The target is a bacterial acyl carrier protein, a small, acidic protein that carries growing fatty acid chains between enzymes. The site spans a helical surface and its neighbouring loops, mixing charged and hydrophobic side chains.

Target sequence: MADIETRVKEIIAEQLKVDDVANVTNEASFIDDLGADSLDTVQLIMELESEFDIEIPDEESTKIKTVQDAIDFIKANAK

The binder is an antibody Fv, starting from: VH: EVQLVESGGGLVQPDGSLRLSCAVSGYDFSLIRRVNWIRQAPGKGLEWVASVRNEKNKLYNPSVKGRITISRDDSKNTFYLQMNSLRAEDTAVYYCARSNSATGGDGLDVWGQGTLVTVSS VL: DIQLTQSPSSLSASVGDRVTITCRASQSVSLFGINFLNWYQQKPGKAPKLLIYAASNLFSGVPSRFSGSGSGTDFTLTISSLQPEDFATYYCQQRGFTSTTFGQGTKVEIK

Predicted structure:
């Protein structure tokens, strides 16, 4: 199985259409550092649900603001 | 106090071309995530034309796709709308407007004054 | 592509009246508890101004007599006590994955 961190970063780079994939660091904020708007972050959360076959409740989705937040949530909840 | 100023409008013949500019001032250009172009024909409602975040993220209204190209030039703090094969129905005031990434809904919180494009023979 | 239908297309009202404008989307504009539906005011010869974002949030500097409500497909803009400066055209707008659309507008005129 591919490393979760690597797979999450690939999805983030692809879904947010990041100009330079090197900018997808663990500390990067989707909005502040990667250029996302509100709809872009919603779209990313939908793709993470699909890729990892999980459900992300509305209240948890608001806590996922950085690359590390996404990695941590997926590690805690993926099968 | 971010300001968006459109320019480049004018009178143009059918099948002509025109490039509109949306210059940004009073704000760090790198912090602008998405700009939209919206047009309004005389006496009509608002119609979204295109938006851009970066070279990988450009969206177009199907009614103008293939004739209109949106771009952003960070070195000039400017967004562009290149319009080709212009038709009478493209006559409108063209606005650029910023999406507010910090709010839900991505509302258009800053608008320029608009620039008029008139397509006539 | 999401269609937005405003009702009514125009109305006449007096200063002090309560005004209600509706916007119906052809499919839901709600995702993860966020309504991607915004409201604008436009006066003749001027650019639109943002009034309400995400269905119900009052934009900075907008008078509290303006309010928004709704979710999913049905949305309402309310002006609780119409003022002389509120005679304008109002638009709803949705932000979607591939496009943005506006309602056809509602013109509010003095009676």
């Amino acid at each position: 199985m591919a490393d979760i961190e690597t797979r999450v970063k690939e999805i983030i780079a692809e879904q947010l259409k990041v100009d330079d994939v090197a900018n997808v660091t663990n500390e990067a904020s989707f909005i502040d550092d990667l250029g996302a708007d509100s709809l872009d972050t919603v779209q990313l959360i939908m793709e993470l649900e699909s890729e990892f076959d999980i459900e992300i409740p509305d209240e948890e989705s608001t806590k996922i603001k950085t690359v590390q937040d996404a990695i941590d949530f997926i590690k805690a909840n993926a099968k | 106090e971010v300001q968006l100023v459109e320019s480049g409008g004018g009178l143009v013949q059918p099948d002509g071309s025109l490039r509109l500019s949306c210059a940004v001032s009073g704000y760090d250009f790198s912090l602008i995530r998405r700009v939209n172009w919206i047009r309004q024909a005389p006496g009509k409602g608002l119609e979204w034309v295109a938006s851009v975040r970066n070279e990988k993220n450009k969206l177009y209204n199907p009614s103008v796709k293939g004739r209109i190209t949106i771009s952003r030039d960070d070195s000039k703090n400017t967004f562009y709308l290149q319009m080709n094969s212009l038709r009478a129905e493209d006559t409108a005031v063209y606005y650029c407007a910023r999406s507010n990434s910090a709010t839900g809904g991505d509302g258009l919180d800053v608008w320029g004054q608009g620039t008029l494009v008139t397509v006539s023979s | 592509d999401i269609q937005l239908t405003q009702s009514p297309s125009s109305l006449s009202a007096s200063v002090g009246d309560r005004v209600t404008i509706t916007c119906r989307a052809s499919q839901s504009v709600s995702l993860f508890g966020i309504n991607f539906l915004n409201w604008y005011q436009q006066k003749p010869g001027k650019a639109p101004k943002l009034l309400i974002y995400a269905a119900s949030n009052l934009f900075s500097g907008v008078p509290s007599r303006f309010s928004g409500s709704g979710s999913g497909t049905d949305f309402t803009l309310t002006i609780s006590s119409l003022q002389p400066e509120d005679f304008a055209t109002y638009y709803c707008q949705q932000r979607g994955f591939t496009s943005t659309t506006f309602g056809q507008g509602t013109k509010v005129e003095i009676k």

Binder residues are marked HC (heavy chain) or LC (light chain), unmarked residues belong to the target, and numbering is sequential along each chain. Every structure here is modelled, and every effect comes from comparing predicted interfaces, with nothing measured. Each trial modifies the best design so far, called the parent.

Trial 1. What does HC K56R + LC F32K do to the starting design?

Result: It is predicted to boost binding and becomes the parent. LC F32, in CDR-L1, lay against V42, I45, M46 and E49. Lysine still touches V42 and I45, while adding a salt bridge to E49 and a hydrogen bond to the I56 backbone. Its hydrocarbon stem and charged tip seem suited to a hydrophobic patch with an acidic rim. In CDR-H2, HC R56 gains a salt bridge to E14, so either replacement could contribute.

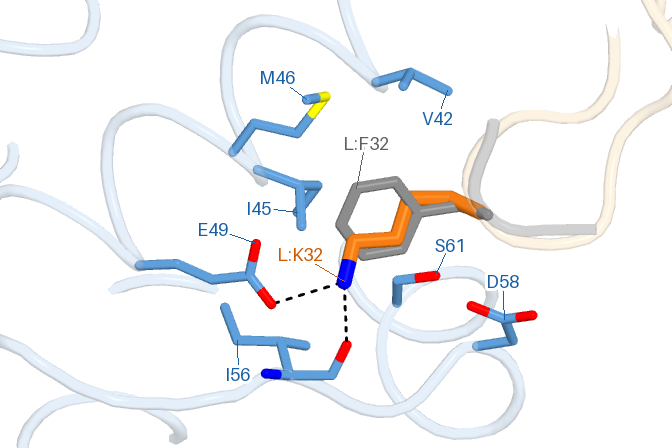
LC F32K beside V42, I45, M46 and E49, with the old side chain gray, the new one orange and target residues blue. Throughout, dashed lines are the polar contacts of just the one model drawn; the text goes by what most predictions agree on, which may be fewer bonds.

Trial 2. How does HC R53I + LC K32L + LC F97Q compare?

Result: Predicted binding is much weaker. HC R53 gives up a salt bridge to D40 and hydrogen bonds to the L16 and G35 backbones. LC L32 covers the hydrophobic patch but cannot bond to E49 or I56. In CDR-L3, LC F97 rested on L39, Q43 and M46, whereas glutamine reaches only Q43. These losses cannot be weighed separately.

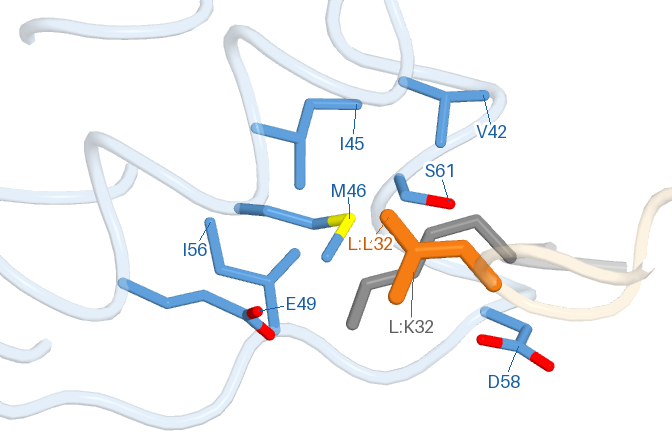
LC K32L near V42, I45, M46, E49 and I56.

Trial 3. What follows from HC N57G + HC S101R + LC F97W?

Result: The combination is predicted to diminish binding. Tryptophan keeps the contacts of LC F97 and adds V42, while HC G57 gives up only a marginal one. HC R101, in CDR-H3, touches D37 as serine did, without forming a salt bridge. The cost may lie elsewhere, since HC R56 loses E14 and LC G33 loses its backbone hydrogen bond to D58.

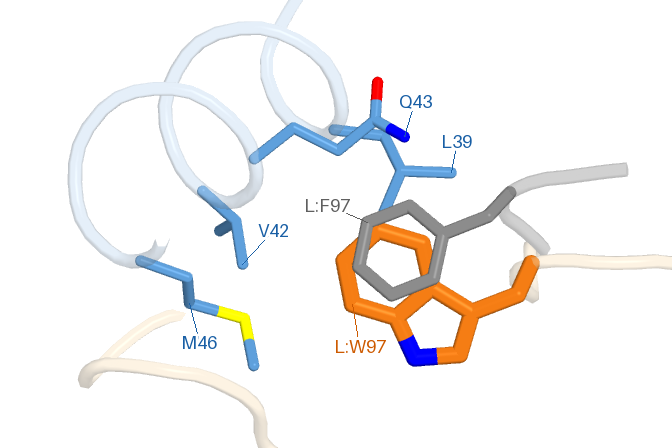
LC F97W among L39, V42, Q43 and M46.

Trial 4. Does HC N54K + LC I34V help or hurt?

Result: The modelled interaction gets weaker. HC N54 hydrogen-bonded to the K17 backbone, but lysine only grazes L16 and K17. A short amide probably fits here better than a long, positive side chain. LC 34 stays peripheral with either residue.

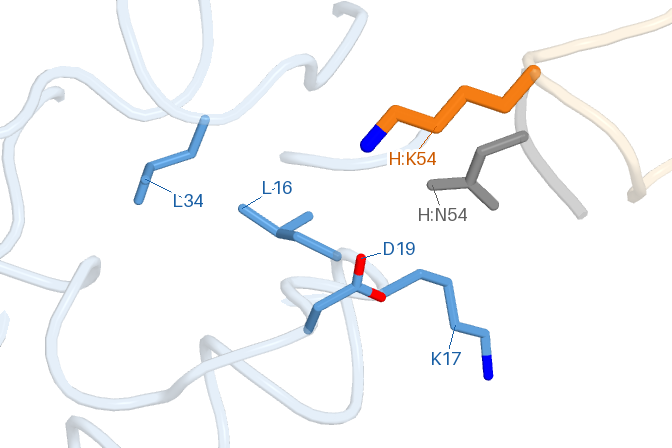
HC N54K beside L16, K17 and D19.

Trial 5. What is the effect of HC S101D + HC T103V + LC L31K?

Result: These replacements are predicted to be damaging. HC V103 preserves the backbone hydrogen bond to S38, and LC K31 rests on V42, which leucine only brushed. No lost contact explains the outcome, though placing the acidic HC D101 against D37 may be unfavorable.

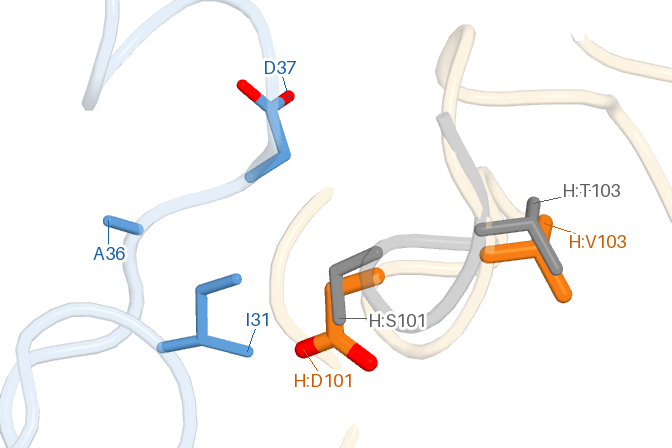
HC S101D + HC T103V with I31, A36 and D37.

Trial 6. Where does HC D106G + LC F97Y lead?

Result: The pair is predicted to be strongly deleterious. HC D106 hydrogen-bonded to the S38 side chain and the backbones of S38 and L39, all of which glycine forfeits. Backbone NH groups at the start of a helix are good partners for a carboxylate, which may explain an aspartate sitting so near D37. LC Y97 also loses L39 and M46.

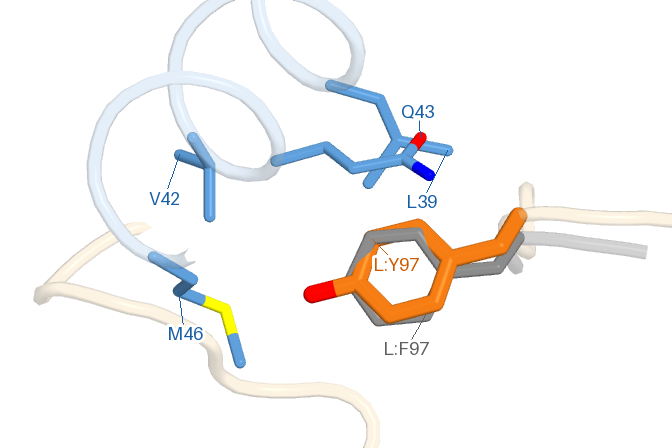
LC F97Y with L39, V42, Q43 and M46.

Trial 7. How does the design respond to HC N57D + HC S99L + HC S101A?

Result: Predicted binding is stronger, and this becomes the parent. HC N57 hardly met the target, whereas aspartate forms a salt bridge with K17, a positive spot on an acidic surface. HC L99 reaches D37, which serine did not, and HC A101 stays against it. Charge pairing and closer packing may both help.

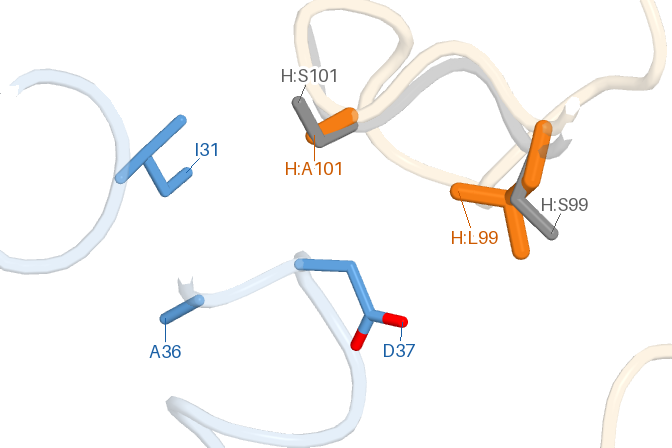
HC S101A + HC S99L near I31, A36 and D37.

Trial 8. What happens with HC R34Y + LC K32S?

Result: The modelled interaction weakens. HC 34, in CDR-H1, only skims D37 before and after. The clearer change is at LC 32, where serine keeps V42 but loses I45, S61 and the bonds to E49 and I56. It is probably too short to span the patch.

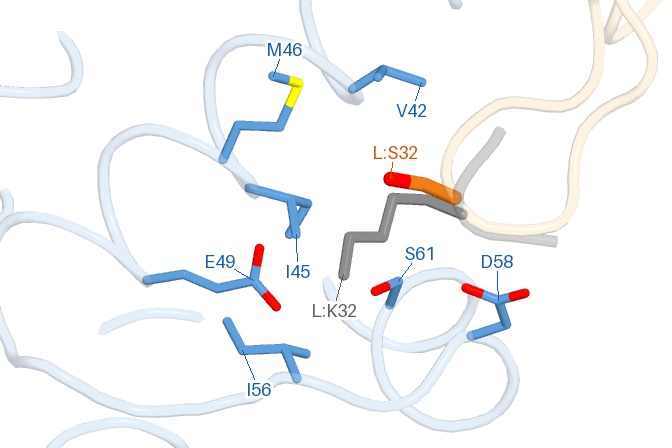
LC K32S with V42, I45, E49, I56 and S61.

Trial 9. What comes of HC R56L + LC F97N?

Result: The pair is predicted to be neutral, so the parent stays. HC L56 loses a hydrogen bond to K17 but lies against K17 and D19. LC N97 trades contact with L39, V42 and M46 for a hydrogen bond to Q43. New bonds from HC R53 and HC N54 to the target backbone may compensate. An aromatic ring at LC 97 therefore seems dispensable in this setting.

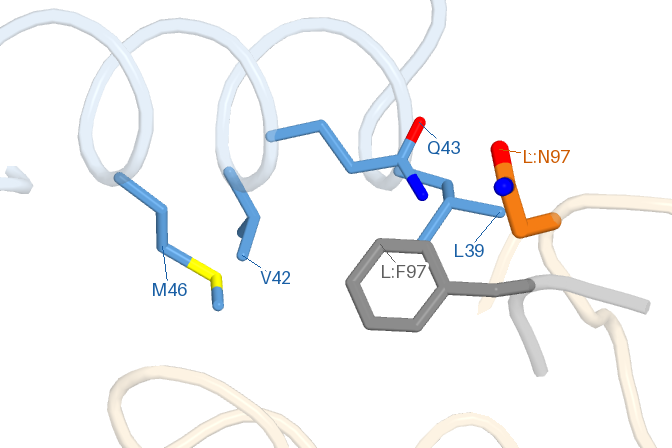
LC F97N beside L39, V42, Q43 and M46.

Trial 10. How does HC R33A + HC D106E + LC L31I + LC I34Y fare?

Result: The set is predicted to diminish binding. HC A33 cannot make arginine's hydrogen bonds to the I31 and A36 backbones. HC E106 keeps its charge but loses the bonds to S38 and L39, suggesting that side-chain length matters. LC I31 maintains contact with V42, and LC Y34 settles against S38, V42 and T62, without offsetting the losses.

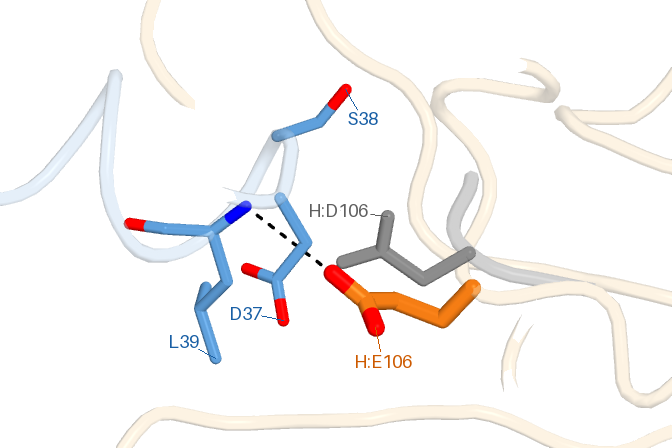
HC D106E next to D37, S38 and L39.

Trial 11. What about HC R33D + HC V35W + HC A101S + HC G104L?

Result: These are predicted to be tolerated, with no gain over the parent. HC D33 lets go of the target, and HC L104 loses glycine's backbone bond to S38. HC S101 still touches D37, while HC 35 remains out of contact. New links from HC R34 to D40 and HC N54 to K17 may balance the losses.

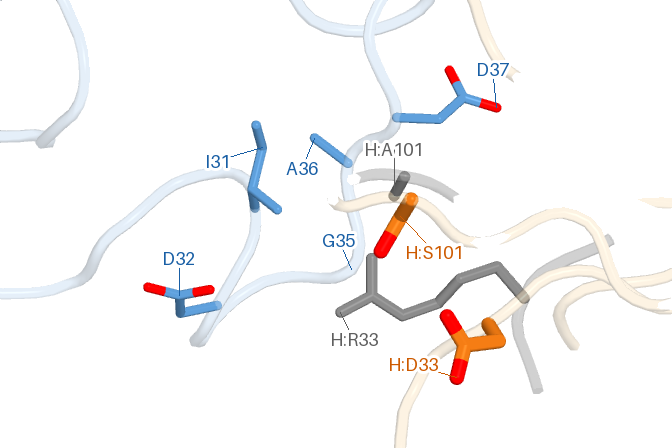
HC A101S + HC R33D near I31, G35, A36 and D37.

Trial 12. What does HC A101P + LC K32Y change?

Result: Predicted binding is about the same, and the parent is kept. HC P101 adds I31 to its contact with D37. LC Y32 covers V42, I45 and M46, hydrogen-bonding to E49 and S61 in place of lysine's bonds to E49 and I56. A long side chain with a polar tip apparently can serve here without a charge.

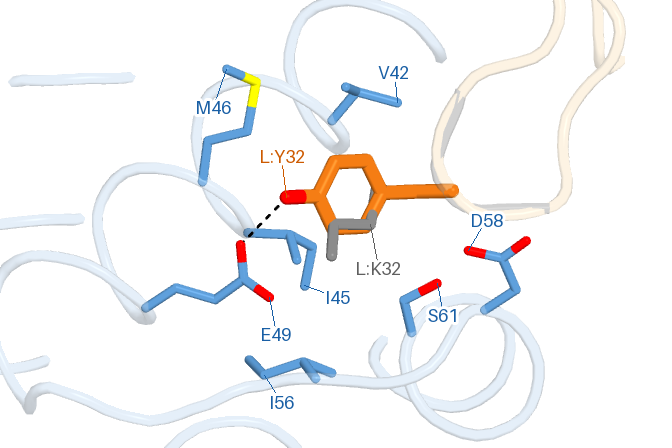
LC K32Y among V42, I45, M46, E49 and S61.

Trial 13. Does LC L31Y + LC T98Y make a difference?

Result: The change is predicted to be neutral and is not carried forward. LC Y31 extends leucine's contact with V42 to L39, while LC 98 has no lasting contact as either residue. Extra bulk here brings no evident benefit.

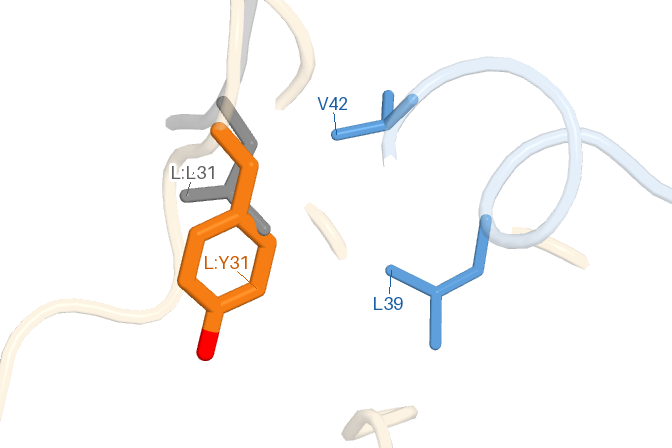
LC L31Y beside L39 and V42.

Trial 14. How does HC L99N + HC D106N + LC G96M turn out?

Result: The modelled interaction gets much weaker. HC N106 removes a negative charge next to D37 and still bonds to the S38 side chain, but loses the S38 and L39 backbones. Those bonds plausibly matter more than the repulsion. HC N99 also loses contact with D37, while LC 96 remains marginal.

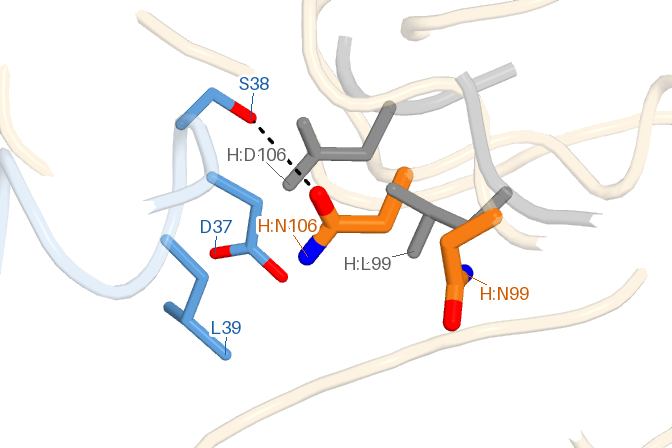
HC D106N + HC L99N with D37, S38 and L39.

Trial 15. What is the outcome of HC D57S + HC L99T + HC G104R + LC F36V?

Result: The combination is predicted to be deleterious. HC S57 loses the K17 salt bridge, HC T99 hardly reaches D37, and HC R104 drops the backbone bond to S38. LC F36 covered S38, L39 and V42, but the smaller valine meets only L39. All four thin the interface, so the cost may be shared.

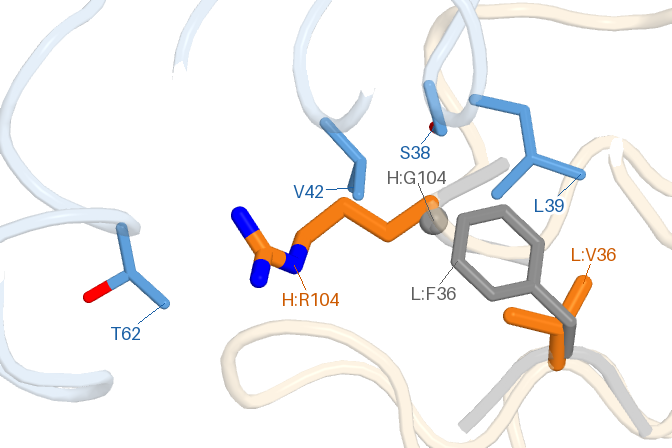
LC F36V + HC G104R near S38, L39, V42 and T62.

Trial 16. How does HC R33N + HC R53V + HC A102D + HC G104P perform?

Result: The set is predicted to be advantageous and becomes the parent. HC N33 keeps arginine's bonds to I31 and A36 with a shorter side chain. HC V53 loses its bond to L16, HC P104 loses one to S38, and HC D102 approaches the like-charged D32. HC D57 also loses its salt bridge, although HC N54 and HC R56 gain bonds to the K17 and V18 backbones. The contacts do not clearly explain the gain; proline might help by stiffening CDR-H3.

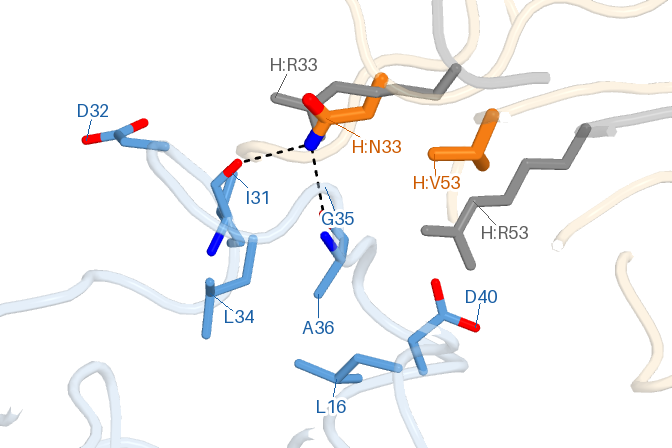
HC R33N + HC R53V near L16, I31, G35, A36 and D40.

Trial 17. What does HC G105A + LC K32T + LC G33D do?

Result: Predicted binding is far weaker. LC K32 had salt bridges to both E49 and D58 and a bond to I56, whereas threonine only touches V42. LC D33 exchanges a backbone hydrogen bond to D58 for likely repulsion. HC 105 stays at the fringe of S38, though alanine could restrict the loop's shape.

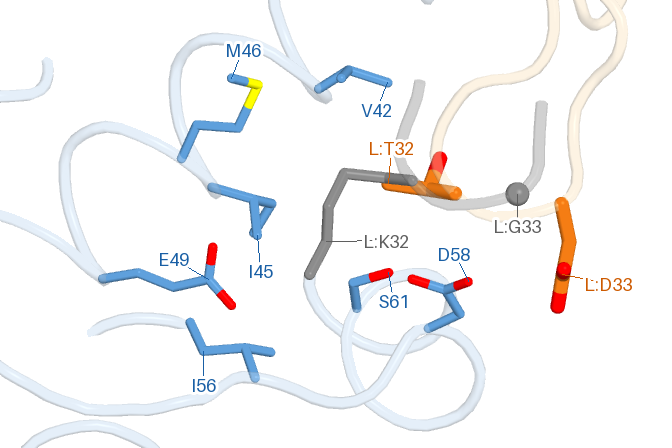
LC K32T + LC G33D with V42, E49, I56 and D58.

Trial 18. What follows from HC G105R + LC L31P?

Result: The pair is predicted to be severely damaging. Where glycine only skimmed S38, HC R105 contacts D37 and bonds to the I31 backbone, while LC P31 still touches V42. However, the binder shifts on the target and HC N33 loses I31, G35 and A36. Arginine may crowd it out, or proline may distort CDR-L1.

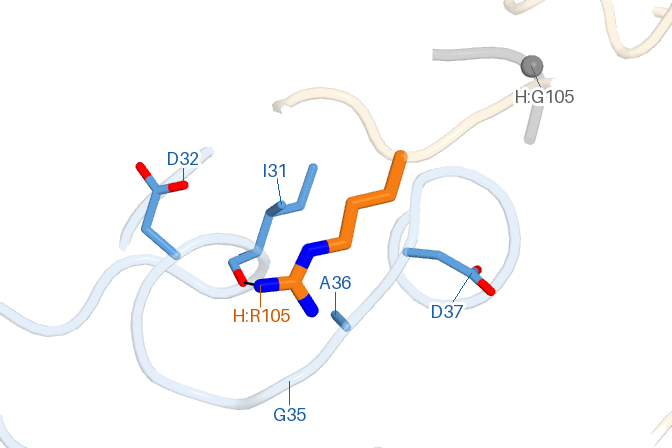
HC G105R near I31, G35, A36 and D37, with the old binder laid onto the new pose.

The best design is that of trial 16, which also inherits the replacements of trials 1 and 7. Its predicted binding is much stronger than the starting design's, and its interface is modelled with confidence.

Final sequence: VH: EVQLVESGGGLVQPDGSLRLSCAVSGYDFSLINRVNWIRQAPGKGLEWVASVVNERDKLYNPSVKGRITISRDDSKNTFYLQMNSLRAEDTAVYYCARLNADTPGDGLDVWGQGTLVTVSS VL: DIQLTQSPSSLSASVGDRVTITCRASQSVSLKGINFLNWYQQKPGKAPKLLIYAASNLFSGVPSRFSGSGSGTDFTLTISSLQPEDFATYYCQQRGFTSTTFGQGTKVEIK

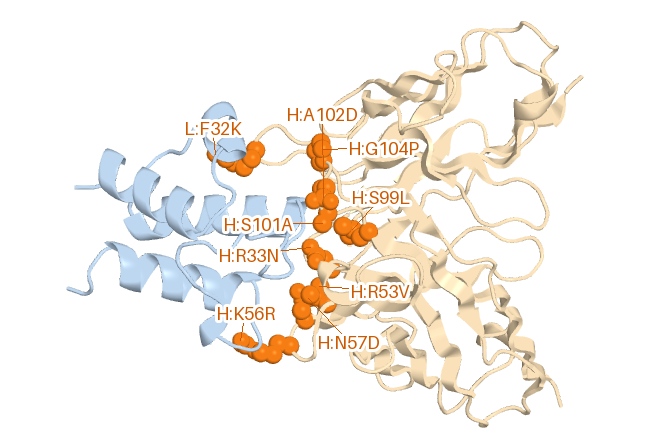
The whole final complex, with the target pale blue, the binder pale orange and side chains that differ from the start as orange spheres.

What does this target want from a binder? The predictions favor aspartate at HC 106 to engage the S38 and L39 backbones, and a long, polar-tipped side chain at LC 32, lysine or tyrosine, to cross the V42 patch and reach E49. The best design surrounds these with LC F36 and LC F97 on L39, although asparagine at LC 97 is tolerated in one combination. LC R95, never varied, pairs with D37 and D40.

Along the target's loops, the predictions favor asparagine at HC 33 and HC 54 for backbone hydrogen bonds, aspartate at HC 57 near K17, and leucine at HC 99 with a small, uncharged HC 101 against D37. They argue against short or purely hydrophobic residues at LC 32, an acid at LC 33, a charge at HC 101, and replacing HC G105 or HC D106. Because every trial combines replacements, each of these preferences is an inference.